Side-chain changes in a minibinder against a GIY-YIG domain protein

The surface that the binder covers on this target, a GIY-YIG domain-containing protein from Actinomycetes, consists of a short helical stretch, the loops on either side of it, and a strand with the loop that follows. It mixes tryptophans, prolines and alanines with a few charged residues. The binder is a helical minibinder of 88 residues. All structures and effects described here are expectations from a structure prediction model, and real binding may differ.

Target sequence: MVDLETPHDTSARLEAYQDVEGLAEWSPWAPFAEALPWAPRLPGVYLFREHDTHRIRYLGMAGERGGGGRPQGLYGGLSVHRTGTGVMSGFAEAALDRALADPAWVEARLGRLRAGHPGRTRDWARDAVLRLAPEVSWTACHERADARHLEVQVDALLRPFGLWNR

Starting binder sequence: MLREELSKLLKKFKDEGAKGEPINDGFASELEDLFGDDMSKELVKAKHKVIFKAFSMALKKDYSEEAKEELKELGDKLVDIKEELDNQ

Backbone model:
Amino acid sequence: MVDLETPHDTSARLEAYQDVEGLAEWSPWAPFAEALPWAPRLPGVYLFREHDTHRIRYLGMAGERGGGGRPQGLYGGLSVHRTGTGVMSGFAEAALDRALADPAWVEARLGRLRAGHPGRTRDWARDAVLRLAPEVSWTACHERADARHLEVQVDALLRPFGLWNR
Amino acid sequence: MLREELSKLLKKFKDEGAKGEPINDGFASELEDLFGDDMSKELVKAKHKVIFKAFSMALKKDYSEEAKEELKELGDKLVDIKEELDNQ
Repeated sequence: MVDLETPHDTSARLEAYQDVEGLAEWSPWAPFAEALPWAPRLPGVYLFREHDTHRIRYLGMAGERGGGGRPQGLYGGLSVHRTGTGVMSGFAEAALDRALADPAWVEARLGRLRAGHPGRTRDWARDAVLRLAPEVSWTACHERADARHLEVQVDALLRPFGLWNR
Repeated sequence: MLREELSKLLKKFKDEGAKGEPINDGFASELEDLFGDDMSKELVKAKHKVIFKAFSMALKKDYSEEAKEELKELGDKLVDIKEELDNQ
């Protein structure tokens, strides 16, 4: 019931996706693990979608160029989701909620705990995002201000359609 | 020079891809290193086209002569843009 969309609602969502597509040149949608090495160290905006439904679930912005050994730009921002350091993001939390509803996934982790290897929040968040096997697409901007402006436009278009952002 | 350095990077990418070898490191970061910190909108857009084409080729495993020539054309345009900017 909750997962069903009317044909009208589906049409509206897909139209919004087309509008977002028209705002910038977006990288090809690809599995996150395969795509991450291709992300530039430039400011920009990125999107995660479910691999099976193609529903866009997360909008992120990267504006820092990096410094002091930190990962830079889009590459840096996206890397947070692979390492689990973004556990406070709505994407990681939503991914973990879904993983926690999967008995086999939980049982494996219980097995690890019983063997003396309790996971940290970061480890579970990372594993949960990997379990989703999300696809990603990004676009780079020449400066932070442009990325922030694009983020606002994309948020306005996608906000009605089930983003997991907080 | 810049055109020669980019040609070497693209040739390495095409050769490794055609052999089925995984791309070991950040192709995007190597490309960016060649062009420095110039952040003009035109240059960023041209870099994106090269990266997106290379990424599409890797995803599809399409290293046909047509795909390789398209990548070369995008790289040439990127260098042309950088050289034009440097001469102003």

At the start, the binder's F13, I23, F27, A28, A54, F55 and A58 gather around the target's W38. The binder's second helix also meets target P40 and R41, while its third helix runs from target H142 past the strand to P28 and A30. Every change is made in the binder, on the running best, which is initially this starting design.

Trial 1 makes the change F27Y in the second helix, where the phenylalanine lies against target W38. Following F27Y, the target is predicted to be bound about as well as by the running best, and the change is not kept. The tyrosine still meets W38, although binder A58 loses that contact and binder H48 loses its hydrogen bond to the backbone of target A140. The shared aromatic ring probably does the work, with no net benefit from the hydroxyl.

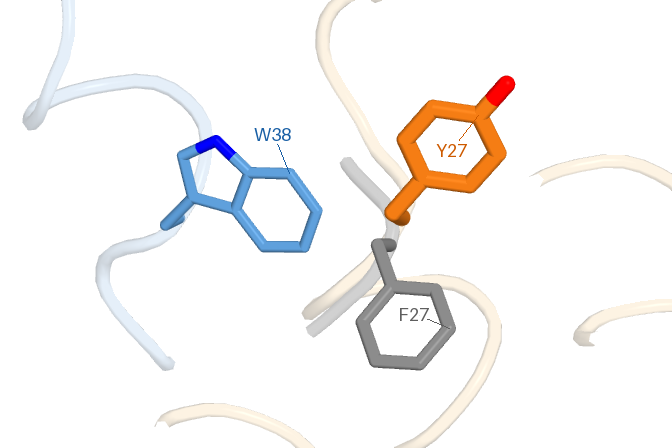
F27Y beside target W38, with the old side chain in gray, the new one in orange and target residues in blue. Here and below, any dashes link polar atoms that lie close in one sampled model; a bond that most other predictions lack is treated as absent in the text.

Trial 2 is F13M, replacing a first-helix phenylalanine that also touches target W38. Predicted affinity decreases relative to the running best, so F13 stays. Methionine still reaches W38, and a hydrogen bond appears between binder D25 and target Y75. A flexible thioether chain may support the tryptophan less well than a flat, rigid ring.

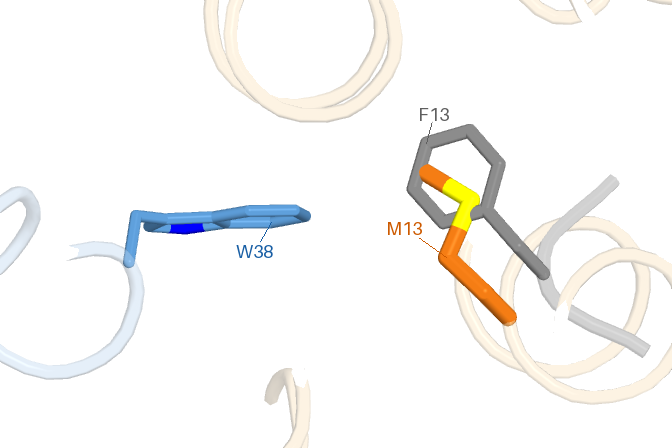
F13M and target W38.

Trial 3 is A54K, at a third-helix alanine resting against target W38. The change leaves the binder's modelled hold far looser than that of the running best, and it is discarded. The prediction gives no reliable placement of the binder, so there are no new contacts to read. A long, charged side chain plausibly cannot fit where a methyl group sat in a hydrophobic cluster.

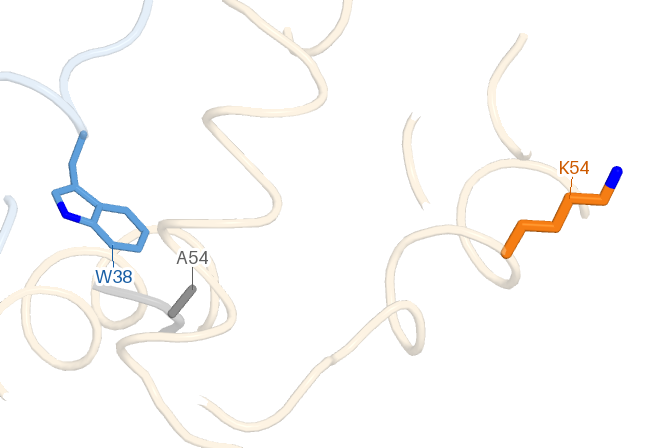
A54K near target W38, with the variant laid onto the earlier design's pose.

Trial 4 combines A54F and L59W in the third helix. The alanine touches target W38, and the leucine covers target P28 and A30. Following these changes, the target is expected to be bound far worse than by the running best, and neither is kept. Again the binder has no dependable placement. Either large ring could be responsible, although crowding at position 54 would also fit the lysine result.

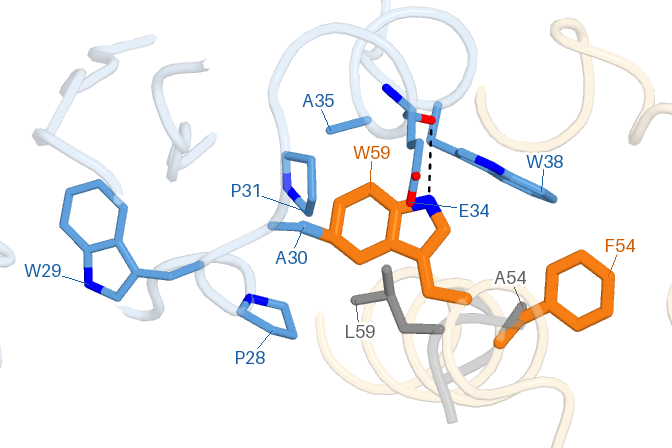
A54F and L59W, with target residues including P28, A30, A35 and W38.

Trial 5 is M39W, in the loop between the second and third helices, where methionine touches target L42 and H142. Computed affinity roughly matches that of the running best, and M39 stays. The tryptophan keeps the L42 contact and, in place of packing against H142, hydrogen-bonds to it through the binder backbone. This loop position seems to have room for bulk without rewarding it.

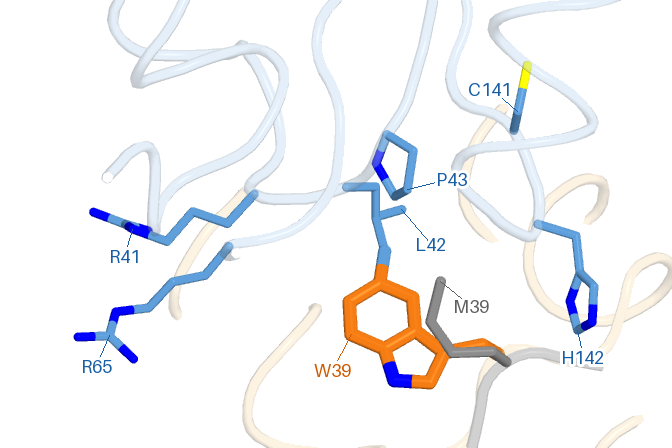
M39W among target R41, L42, R65 and H142.

Trial 6 is A28Y, at a second-helix alanine that touches target W38. It leaves the predicted hold looser than that of the running best and is dropped. The tyrosine lies against target P40 instead of W38. Binder E32 loses both its contact with P40 and its hydrogen bond to the target R41 backbone, and binder H48 loses its bond to target A140. The ring is probably too large for the space and displaces the neighbouring interactions.

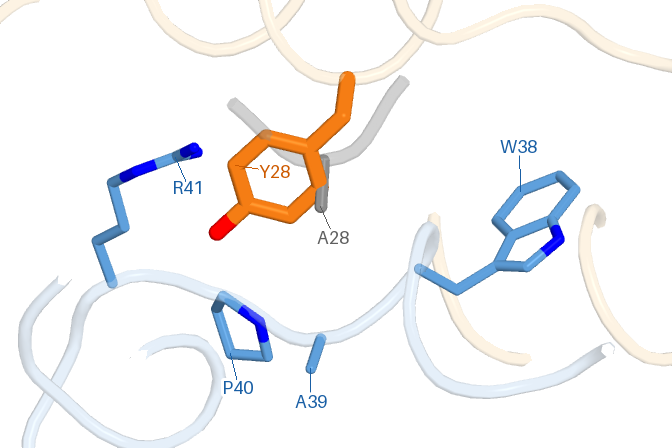
A28Y beside target W38, A39, P40 and R41.

Trial 7 is K45D, reversing the charge of a third-helix lysine that only grazes target E25. Following K45D, the target is predicted to be bound about as well as by the running best, which keeps its lysine. The aspartate makes no persistent contact with the target, and the bond from binder H48 to the target A140 backbone disappears. Position 45 likely lies too far out for its charge to matter much.

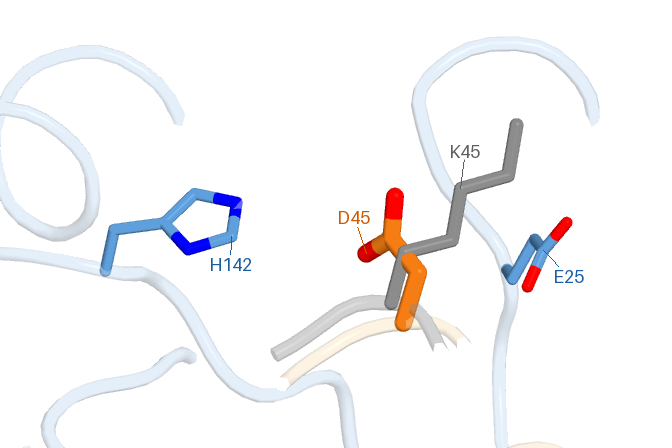
K45D with target E25 and H142.

Trial 8 pairs E32D with K41D. The second-helix glutamate lies against target P40 and hydrogen-bonds to the target R41 backbone, while the third-helix lysine touches target H142. Modelled affinity decreases relative to the running best, and both changes are dropped. Binder D32 keeps the hydrogen bond but no longer covers P40. Binder D41 still touches H142 and adds a bond to it from its own backbone, while binder M39 loses target L42. Shortening the glutamate may cost useful nonpolar contact, but the effects of the changes cannot be separated.

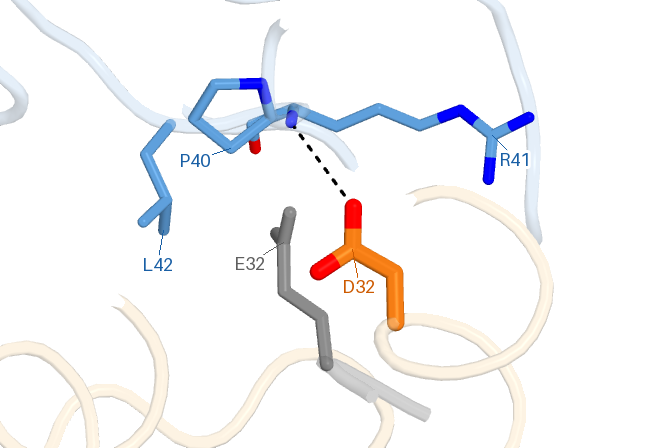
E32D beside target P40, R41 and L42.

Trial 9 is F52P, at a third-helix phenylalanine spread over target E25, W26 and S27. The change leaves the expected hold looser than that of the running best, so F52 stays. Proline makes no lasting target contact. Binder F55 picks up target S27, and binder H48 loses its bond to target A140. Proline lacks the backbone NH that a helix needs, so distortion of this helix is a likely cause.

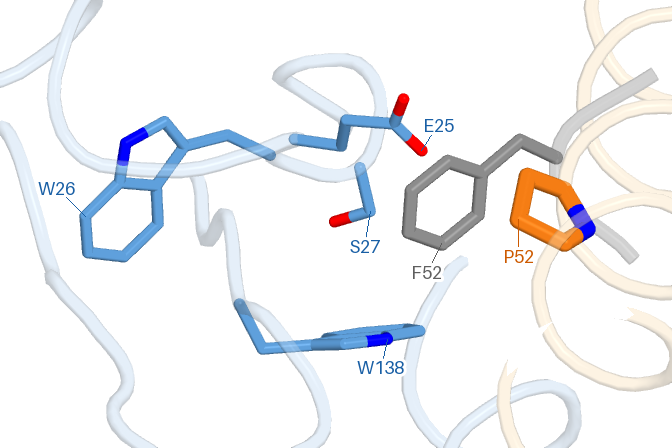
F52P with target E25, W26, S27 and W138.

Trial 10 is H48N. This third-helix histidine sits against target T139 and A140 and hydrogen-bonds to the A140 backbone. Following H48N, the target is predicted to be bound better than by the running best, and the variant takes its place. Asparagine keeps the hydrogen bond but gives up the packing, while binder V44 gains target A140 and binder F52 gains target P28. The smaller polar group may let the helix settle closer on either side.

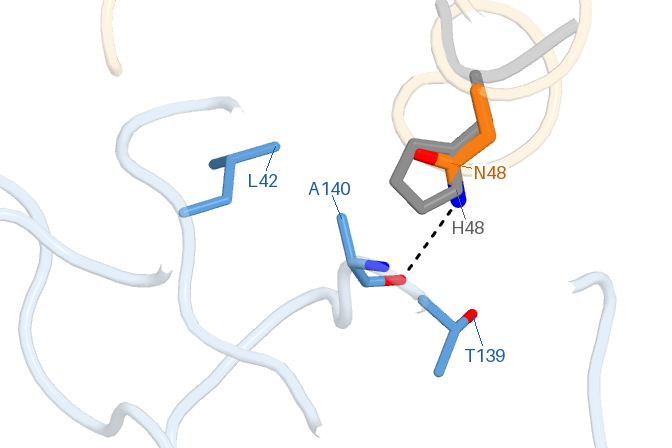
H48N beside target L42, T139 and A140.

Trial 11 combines I23P and E32I. The loop isoleucine touches target W38, and the glutamate is the one that meets target P40 and the R41 backbone. Computed affinity decreases relative to the running best, and neither change is carried forward. Binder P23 still touches W38, and I32 lies against target P40 and L42 but cannot make the glutamate's hydrogen bond. Binder A28 loses W38, and binder F55 gains target S27. The missing bond is a plausible cause, though the proline could equally have reshaped its loop.

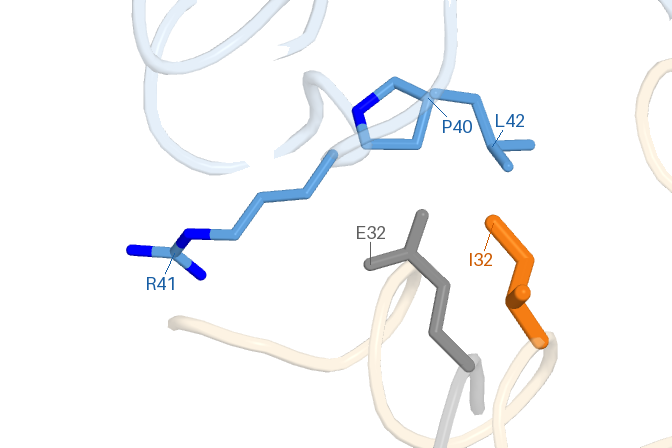
E32I beside target P40, R41 and L42.

Trial 12 makes F13M on the design carrying N48, where the phenylalanine still touches target W38. It leaves the predicted hold looser than that of the running best and is set aside. Methionine keeps the W38 contact, binder A28 gains target P40, and binder S29 gains a hydrogen bond to target R41. These added contacts do not explain the decline, but the same result in both backgrounds suggests that the ring at position 13 matters.

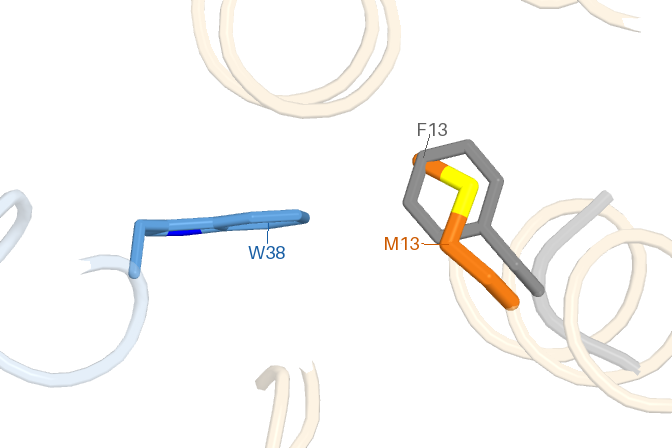
F13M and target W38 in the design carrying N48.

Trial 13 is A28V, at the second-helix alanine next to target W38. Following A28V, the target is expected to be bound better than by the running best, and the valine is carried forward with N48. It touches both W38 and P40 of the target. Binder D37 gains a salt bridge with target R65, which binder M39 now also touches, while binder V44 loses target A140. Valine seems large enough to span the tryptophan and proline, yet small enough to avoid the disruption seen with tyrosine.

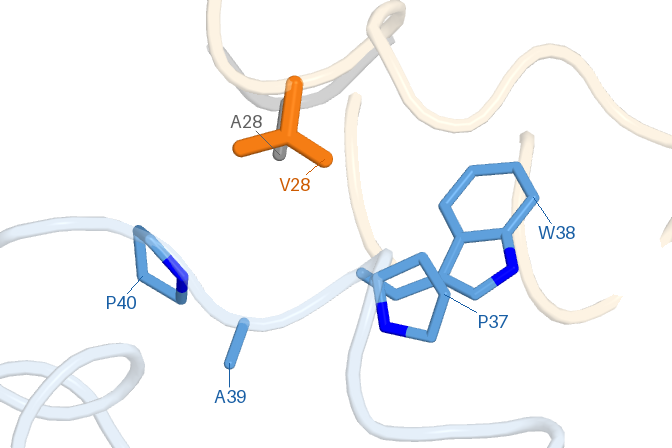
A28V beside target P37, W38, A39 and P40.

Trial 14 pairs N48H with F52I. In the running best, the asparagine now only brushes target L42 and A140, and the phenylalanine covers target E25, W26, S27 and W138. Predicted affinity increases, and this variant becomes the running best. The restored histidine lies against target T139 and A140 and hydrogen-bonds to T139 and to the backbones of target E25 and A140. Isoleucine touches just E25 and S27, and binder F55 also gains S27. A smaller residue at 52 may give the histidine room to seat itself one helical turn away. That would fit the earlier gain from shrinking position 48 beside F52, but neither change is tested alone in this background.

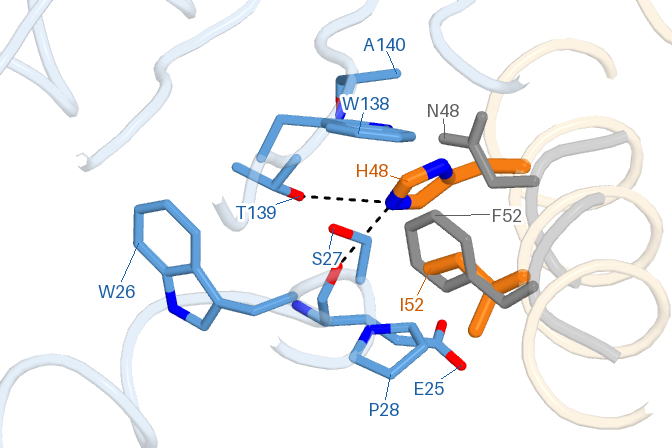
N48H and F52I, with target residues including E25, S27, W138, T139 and A140.

Trial 15 is I52S, replacing the isoleucine that touches target E25 and S27. It leaves the modelled hold about as it was in the running best, and I52 stays. Serine only skims target S27 and P28. Binder H48 loses its bonds to target T139 and A140, and binder F55 loses S27, while binder V44 gains target A140 and C141. These shifts may offset each other. Bulk at 52 appears dispensable here, which supports blaming proline's result on its backbone.

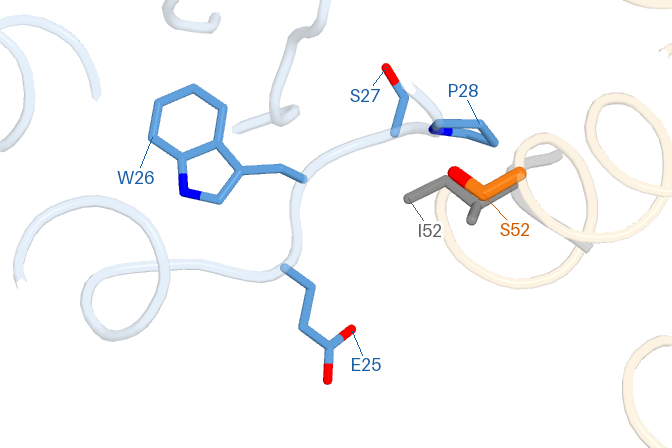
I52S with target E25, W26, S27 and P28.

Trial 16 is K41Y, at the third-helix lysine against target H142. Following K41Y, the target is predicted to be bound about as well as by the running best, and the lysine stays. Tyrosine keeps the contact and adds a hydrogen bond from the binder backbone to H142. Aspartate also made that bond, so it probably owes little to the ring.

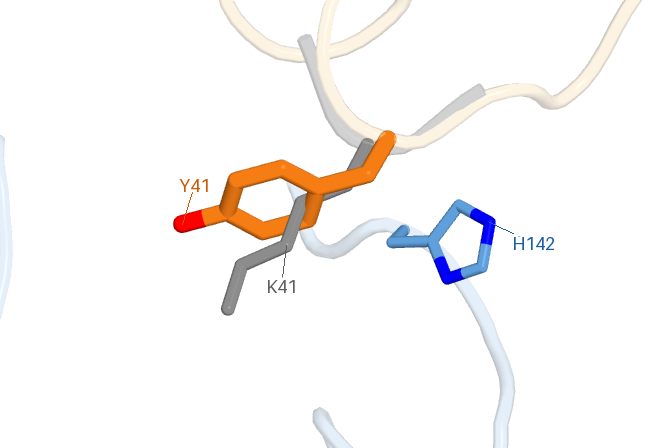
K41Y and target H142.

The best design overall comes from trial 14. It differs from the start by A28V and F52I, with position 48 back to histidine. It is predicted to bind far better than the starting design, and its interface is modelled with confidence.

Final binder sequence: MLREELSKLLKKFKDEGAKGEPINDGFVSELEDLFGDDMSKELVKAKHKVIIKAFSMALKKDYSEEAKEELKELGDKLVDIKEELDNQ

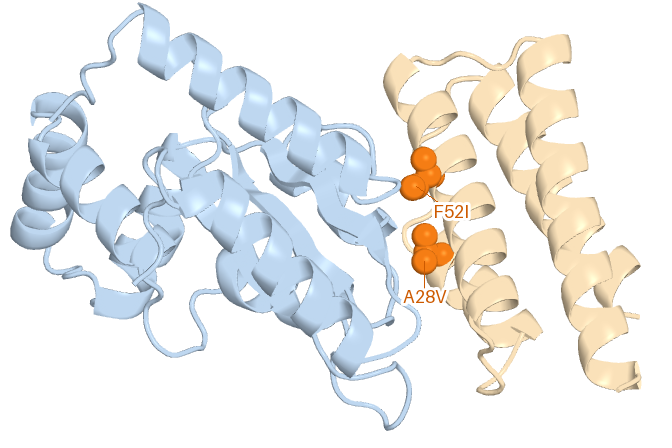
The whole final complex, with the target in pale blue, the binder in pale orange and the side chains that differ from the start as orange spheres.

The predictions favor a close hydrophobic enclosure of target W38, formed by binder F13, I23, F27, V28, A54, F55 and A58. Within it, they prefer phenylalanine to methionine at 13, accept either ring tried at 27, and favor compact valine at 28 to reach target P40 as well. Binder F55 and L59 extend the nonpolar cover over target P28 and A30, though F55 is never varied and L59 never alone.

Around that core, the predictions favor polar side chains that reach the target's backbone. Binder E32 bonds to the R41 backbone and, in the best design, forms a salt bridge with that arginine. Binder H48, paired with isoleucine or serine at 52, scores best of the combinations tried beside the target's strand, and in the best design binder K49 pairs with target E25. Binder positions 39, 41 and 45 each tolerate a very different side chain without predicted gain. The predictions argue against a large residue at 54, tyrosine at 28 and proline at 52, and, less firmly because it only changes in pairs, against replacing E32.